Designing a minibinder against phosphopantetheine adenylyltransferase

The target, phosphopantetheine adenylyltransferase from Nitrosopumilus ureiphilus: MSKFSLVAMGGTFDIIHKGHLTLLSNAFDISDKVIIGLTSDELAEKKGKLPLHKYEKRLENLTTILLKKYPSNSFQISKLNNDFGPAVLEKKVQALVVSDETSNQGNILNKLRAEKNLPPVQIITVPMFLAKDGKRISTTRIKNSEIDIEGNSLSIDK

The starting binder, 72 residues long: QPFFDFDDSEDPRVRRRIRRQVFEIIEDRLAENGRELDEEGRRLMDALRRAFDNGDFDRAFELFRELMRALQ

Modelled complex:
Amino acid sequence: MSKFSLVAMGGTFDIIHKGHLTLLSNAFDISDKVIIGLTSDELAEKKGKLPLHKYEKRLENLTTILLKKYPSNSFQISKLNNDFGPAVLEKKVQALVVSDETSNQGNILNKLRAEKNLPPVQIITVPMFLAKDGKRISTTRIKNSEIDIEGNSLSIDK
Amino acid sequence: QPFFDFDDSEDPRVRRRIRRQVFEIIEDRLAENGRELDEEGRRLMDALRRAFDNGDFDRAFELFRELMRALQ
């Protein structure tokens, strides 16, 4: 039996890589259901991100990976137009799964939940899956052809 | 209201591609196991097709999970 009934996580999921899969696996391991907040194109632009894929493609890619790699797990994808969508402010959400880089999001969420008289969520920090060179996997490094989506170093063009 | 919200996209091509992926995944699992669906599995497949035809993706994904558990 899972520790939680419902946990939340979020992201842009532009180029899905091993770091994203590590977060997803950890979330499904601890919960019966996971709500995944997927940033709108507008929110990504507001935050200074430049995703390669529009929301609809990111939604399709994420859904396909969830169905292929987590076929027995229950999920919901919710569009995020703000840092936290209405789904993560539901009373039933018990935990927020974050990475080391995003762990402050849990504190921000709990302040917002307190303002709305909601119980705090537990913040579950998943250690970053590291690339072969010992550094984190990031979309920027993949876009710059430093690593592939599995974290393997690429033949570096010079 | 809905736990899975493809209506935000309003793009029927995304819905068609997701439907195609669901059936591809099921067929791949059957081929891996060297199996054919039994009567209950065929009934679940028919229900899955109807859920997609009705645009009820929440129900479709529920049926998909039920099928995939049965094929484990």

The site comprised a target helix (E56, L59, E60, T63, T64, L67, K68), the loop after it (P71 to S74) and a strand (F75 to K79). The binder's first helix met the target helix through R17, I18, Q21 and I25. Its third helix placed F61 and F64 against target L67, and R65, M68 and R69 along the target loop. Its N-terminal loop contributed F3, F4 and F6. All structures and outcomes here were predictions, with no experimental measurements behind them.

1. Predicted binding worsened with I to L at position 25 and D to Q at position 58. Leucine lay against target L67 and K68, just as isoleucine had. In the third helix, D58 had lacked a lasting partner, and Q58 only grazed target K33 and Q76. These contacts did not explain the loss, and the starting design was kept.

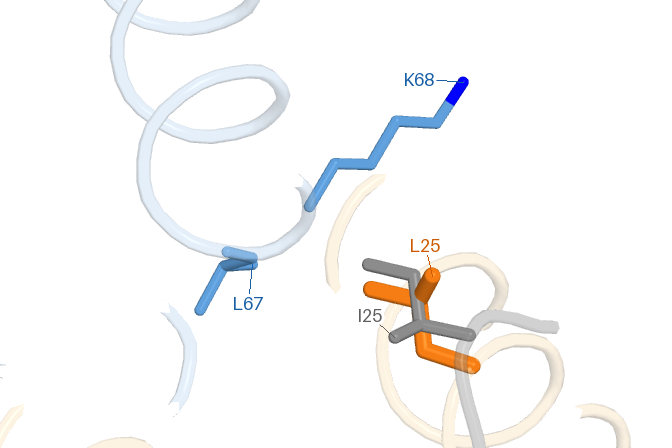
I to L at position 25 beside target L67 and K68, with the old side chain gray, the new one orange and target residues blue. Dashes in these pictures mark polar contacts in a single prediction; the text counts only contacts that most of the models share.

2. Computationally, the binder carrying V to I at position 14, F to V at position 61 and R to N at position 65 bound far less favorably than the start. It could not be placed reliably on the target. F61 had rested against target T63, L67 and F75, R65 had followed the target loop, and V14 had been peripheral. Losing the large ring was a plausible cause, though the swaps were not separated.

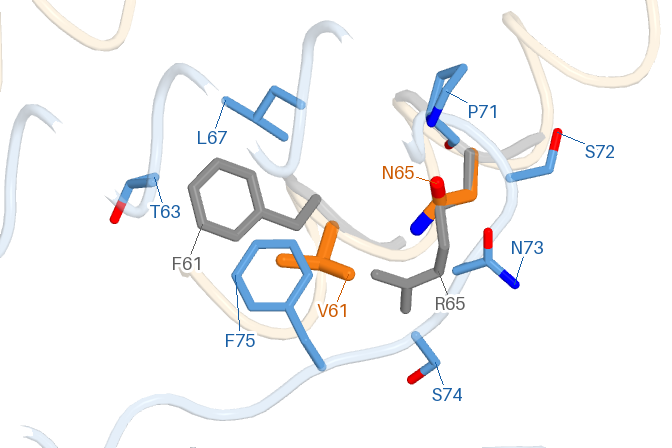
R to N at position 65 and F to V at position 61, overlaid on the earlier pose, with target T63, L67 and P71 to F75.

3. With the start as the baseline, F to V at position 3 and F to Y at position 64 raised predicted affinity. Binder residue 3 moved from target Q76 to F75, and both it and binder D5 formed backbone hydrogen bonds with target I77. Y64 preserved the ring's packing against target L67 and P71 and added a hydrogen bond to the L67 backbone, something tyrosine's hydroxyl allows. Either change could have helped, and both were carried forward.

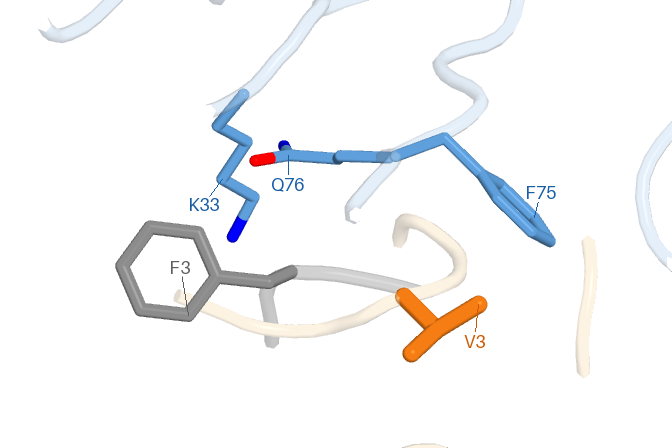
F to V at position 3, with target K33, F75 and Q76.

4. With I to L at position 25 and F to V at position 61, the variant's modelled affinity decreased sharply. L25 again retained the contacts with target L67 and K68. V61, however, only brushed target L67, where phenylalanine had spanned T63, L67 and F75. Valine was probably too short to cover this largely nonpolar patch, a reading consistent with variant 2.

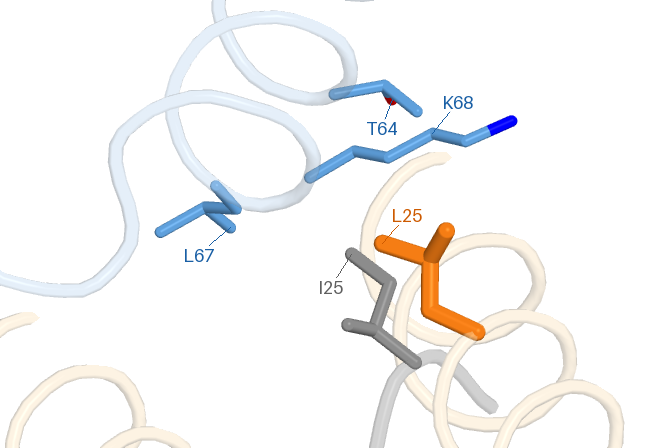
I to L at position 25, with target T64, L67 and K68.

5. Predicted affinity for the variant with F to H at position 4 and R to Y at position 17 was severely compromised. F4 had nestled against target L59, T63 and I77, whereas the more polar histidine made only a glancing contact with Q76. Y17 still lay against target E60 but, being uncharged, could not keep arginine's salt bridge. Either loss might have mattered.

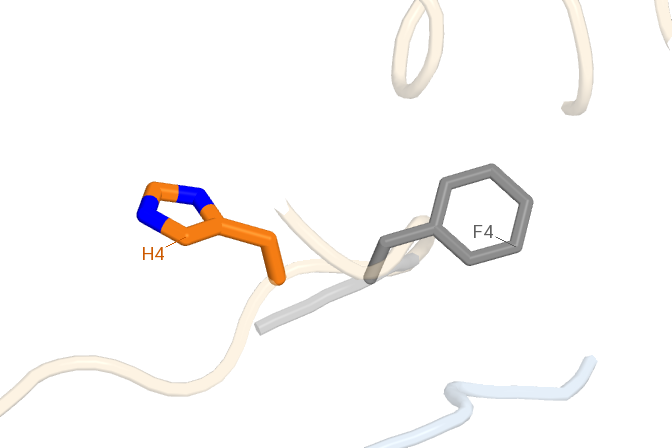
F to H at position 4, with the old binder overlaid on the new pose.

6. Binding after F to Q at position 4, D to A at position 5 and D to E at position 8 improved, at least in prediction. Q4 gave up the ring's contacts for target Q76. A5 shed aspartate's hydrogen bonds to target S78 and K79, kept the backbone bond to I77, and settled against L59 and I77, apparently taking over part of F4's nonpolar role. E8 scarcely reached target K79. This became the best design so far.

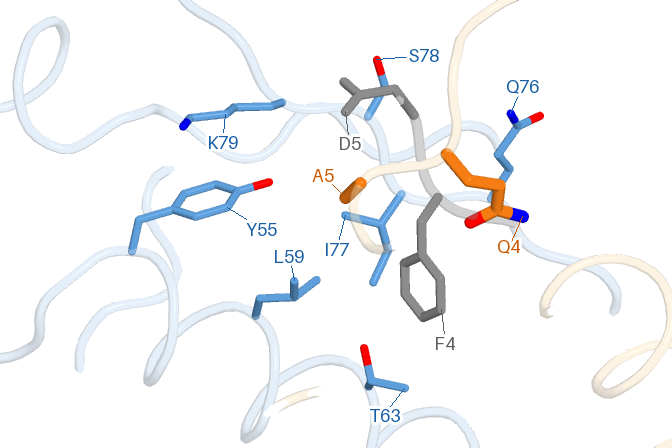
D to A at position 5 and F to Q at position 4, with target residues including L59, T63, Q76 and I77.

7. Predicted binding worsened greatly with F to W at position 6, D to N at position 11 and V to K at position 14. No dependable complex emerged. Previously, F6 had covered target L59 and T63, D11 had met E56, and V14 had touched E56 and L59. A bulkier ring or a charged lysine may have fitted poorly around the target's leucine.

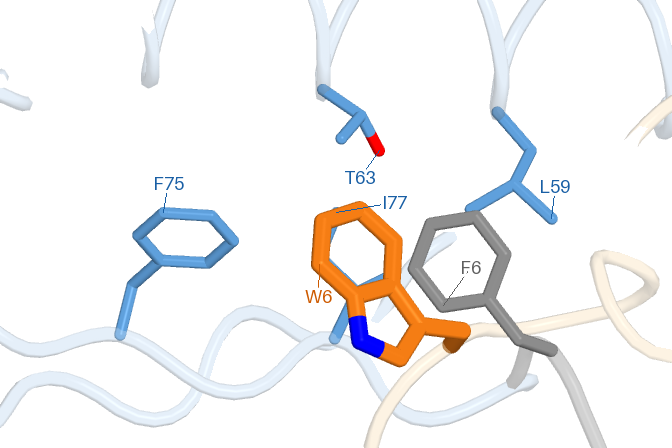
F to W at position 6, overlaid on the earlier pose, with target L59, T63, F75 and I77.

8. Computationally, the binder carrying E to M at position 10, Y to L at position 64 and R to A at position 69 bound much less favorably than the best design so far. Its placement was uncertain. The original residues had all made hydrogen bonds: E10 through its backbone to target E56, Y64 to the target L67 backbone, and R69 to the target S72 backbone. Leucine and alanine side chains could not supply the latter two, which may have contributed.

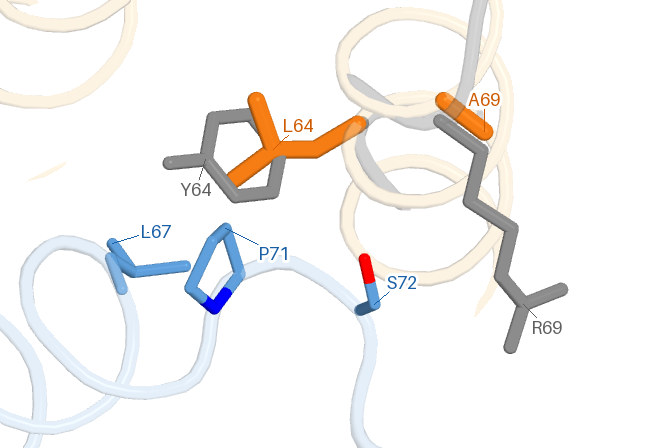
Y to L at position 64 and R to A at position 69, overlaid on the earlier pose, with target L67, P71 and S72.

9. Against the best design so far, Q to G at position 4 and R to Q at position 65 greatly lowered expected affinity. G4 lost hold of target Q76, binder A5 lost its backbone bond to target I77, and binder F6 left target L59 and T63. Glycine's flexibility may have loosened the whole stretch. Meanwhile, Q65 exchanged arginine's packing along target S72 to S74 for a hydrogen bond to the N73 backbone.

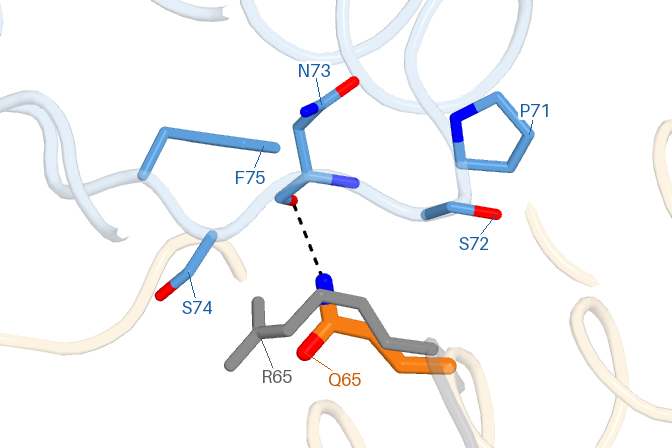
R to Q at position 65, with target P71 to F75.

10. With R to M at position 17 and R to Q at position 65, the variant's computed affinity decreased steeply. M17 touched target L59 and E60 without a salt bridge, and Q65 bonded to the target P71 backbone. The binder shifted, its Q21 gaining contacts on the target helix while its A5 came away from target L59 and I77. As in variant 5, removing the charge at position 17 accompanied a large loss, but neither variant isolated it.

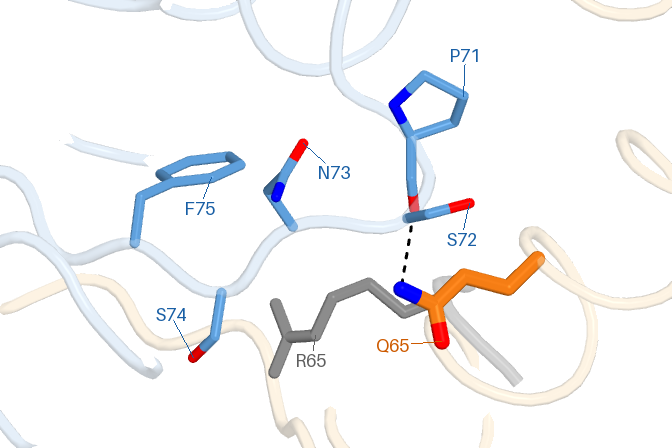
R to Q at position 65, beside target P71, S72, N73, S74 and F75.

11. Predicted affinity was compromised for A to E at position 5, E to W at position 10 and V to I at position 14. E5 lost alanine's packing and its backbone bond to target I77. In an altered pose, W10 lay against target L59 and T63, while binder residues 6 and 14 both lost L59. The new aromatic contact seemingly did not make up for the looser hold on the strand.

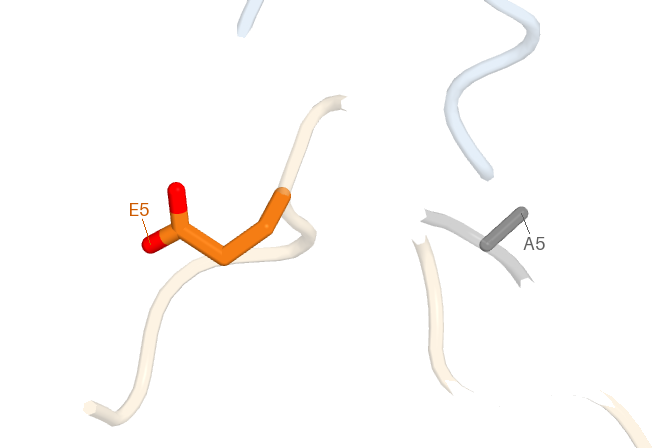
A to E at position 5, with the old binder overlaid on the new pose.

12. Binding after R to E at position 65 and R to Q at position 69 was, by prediction, greatly reduced. Both arginines had rested on the target loop around S72, and no trustworthy arrangement was found for their replacements. Glutamate's side chain cannot normally donate hydrogen bonds, so it may have been a poor partner for that loop's backbone carbonyls.

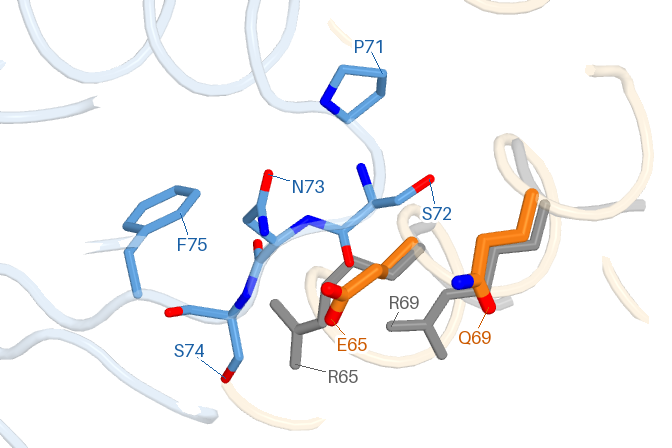
R to E at position 65 and R to Q at position 69, overlaid on the earlier pose, with target P71 to F75.

13. Modelled binding worsened greatly with F to M at position 6, V to A at position 22 and R to Q at position 69. M6 no longer held target L59 and T63, and Q69 let go of target S72. Position 22 remained at the fringe of target L67. The binder moved, and its A5 lost packing too, suggesting that both ends of the interface had weakened.

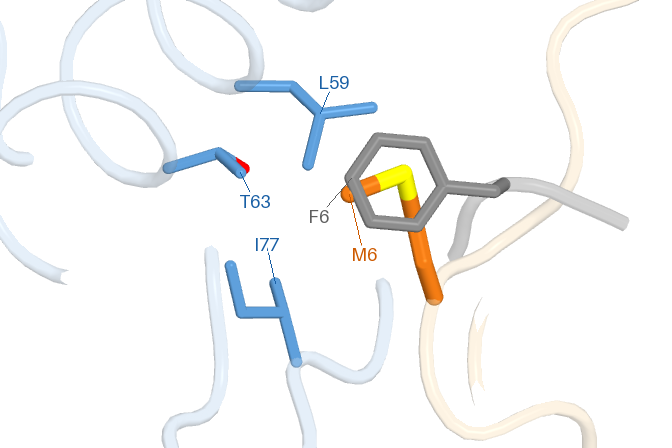
F to M at position 6, with target L59, T63 and I77.

14. Computationally, the binder carrying I to W at position 25 and Y to M at position 64 bound far less favorably than the best design so far. Its position on the target was unresolved. I25 and Y64 had converged on target L67 from different helices. Tryptophan may have crowded that junction, while methionine offered neither tyrosine's ring nor its hydroxyl.

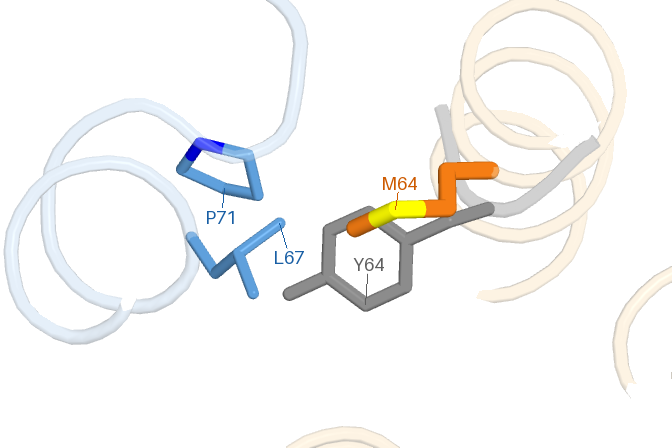
Y to M at position 64, overlaid on the earlier pose, with target L67 and P71.

15. Against the best design so far, I to L at position 25, R to H at position 65 and Q to R at position 72 kept predicted affinity near baseline. L25 preserved the same partners, and H65 hydrogen bonded to the backbone of target S72 and N73. Binder Q21 and E62 also gained hydrogen bonds, but binder residues 69 and 72 lost theirs to target S72. Gains and losses may have cancelled, and the swaps were not kept.

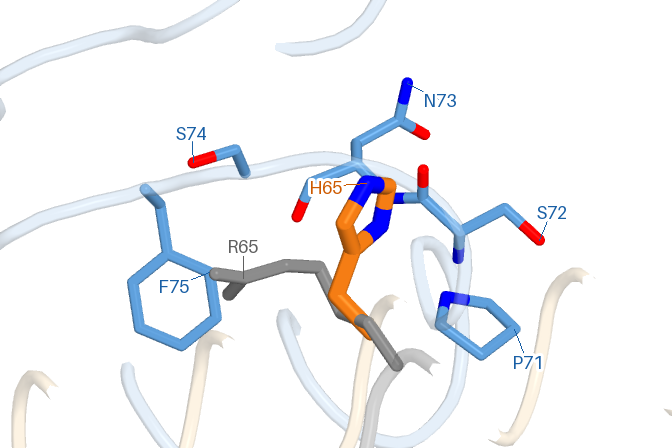
R to H at position 65, with target P71 to F75.

16. With F to L at position 6, D to Q at position 58 and R to N at position 65, the variant's predicted affinity increased. L6 maintained the nonpolar contact with target L59 and T63, and Q58 reached target Q76, which aspartate had not. N65 replaced arginine's packing with hydrogen bonds to the backbone of target P71 and N73, a role suited to its short amide. Q58 and N65 had appeared in variants 1 and 2, respectively, so their value may have depended on context or been masked there. All three swaps were kept.

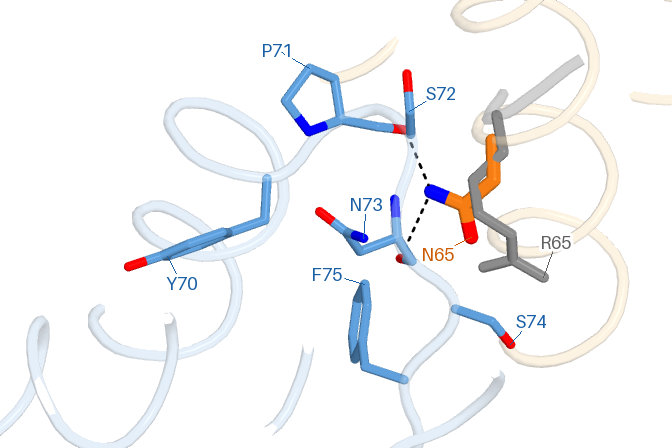
R to N at position 65, with target Y70 to F75.

Variant 16 was the best design overall, combining the swaps of variants 3, 6 and 16, and was predicted to bind far better than the start. Its sequence: QPVQALDESEDPRVRRRIRRQVFEIIEDRLAENGRELDEEGRRLMDALRRAFDNGDFQRAFELYNELMRALQ

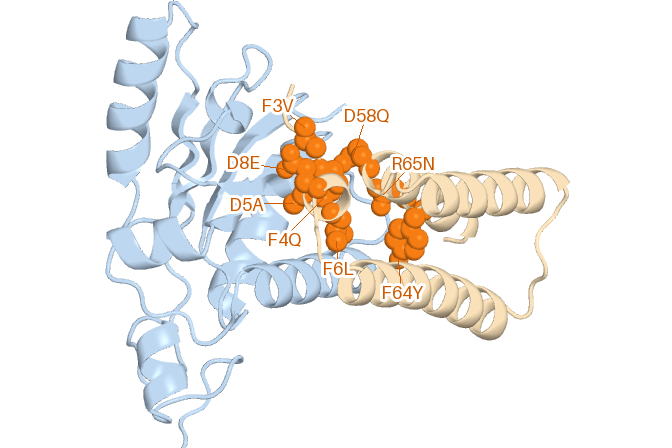
The final complex, with the target pale blue, the binder pale orange and side chains that differ from the start as orange spheres.

The predictions favored a binder that covered target L67 and its neighbors with phenylalanine at position 61, tyrosine at 64 and isoleucine at 25. In the N-terminal loop, they favored a small alanine at 5, with its backbone bonded to target I77, and leucine or phenylalanine at 6 against target L59 and T63. Around this packing, they favored arginine at 17 opposite target E60, glutamine at 58 beside target Q76, and hydrogen bond donors facing the target loop's backbone: asparagine at 65, with arginine or histidine also tolerated, and arginine at 69.

The predictions disfavored variants that shrank position 61, removed the ring at 64, replaced the arginine at 17 or 69, or put tryptophan at 6 or 25. The same held for glycine or histidine at 4, glutamate at 5, methionine at 6, and glutamine or glutamate at 65. Because every variant combined swaps, each of these preferences remained an inference about a residue in its particular surroundings.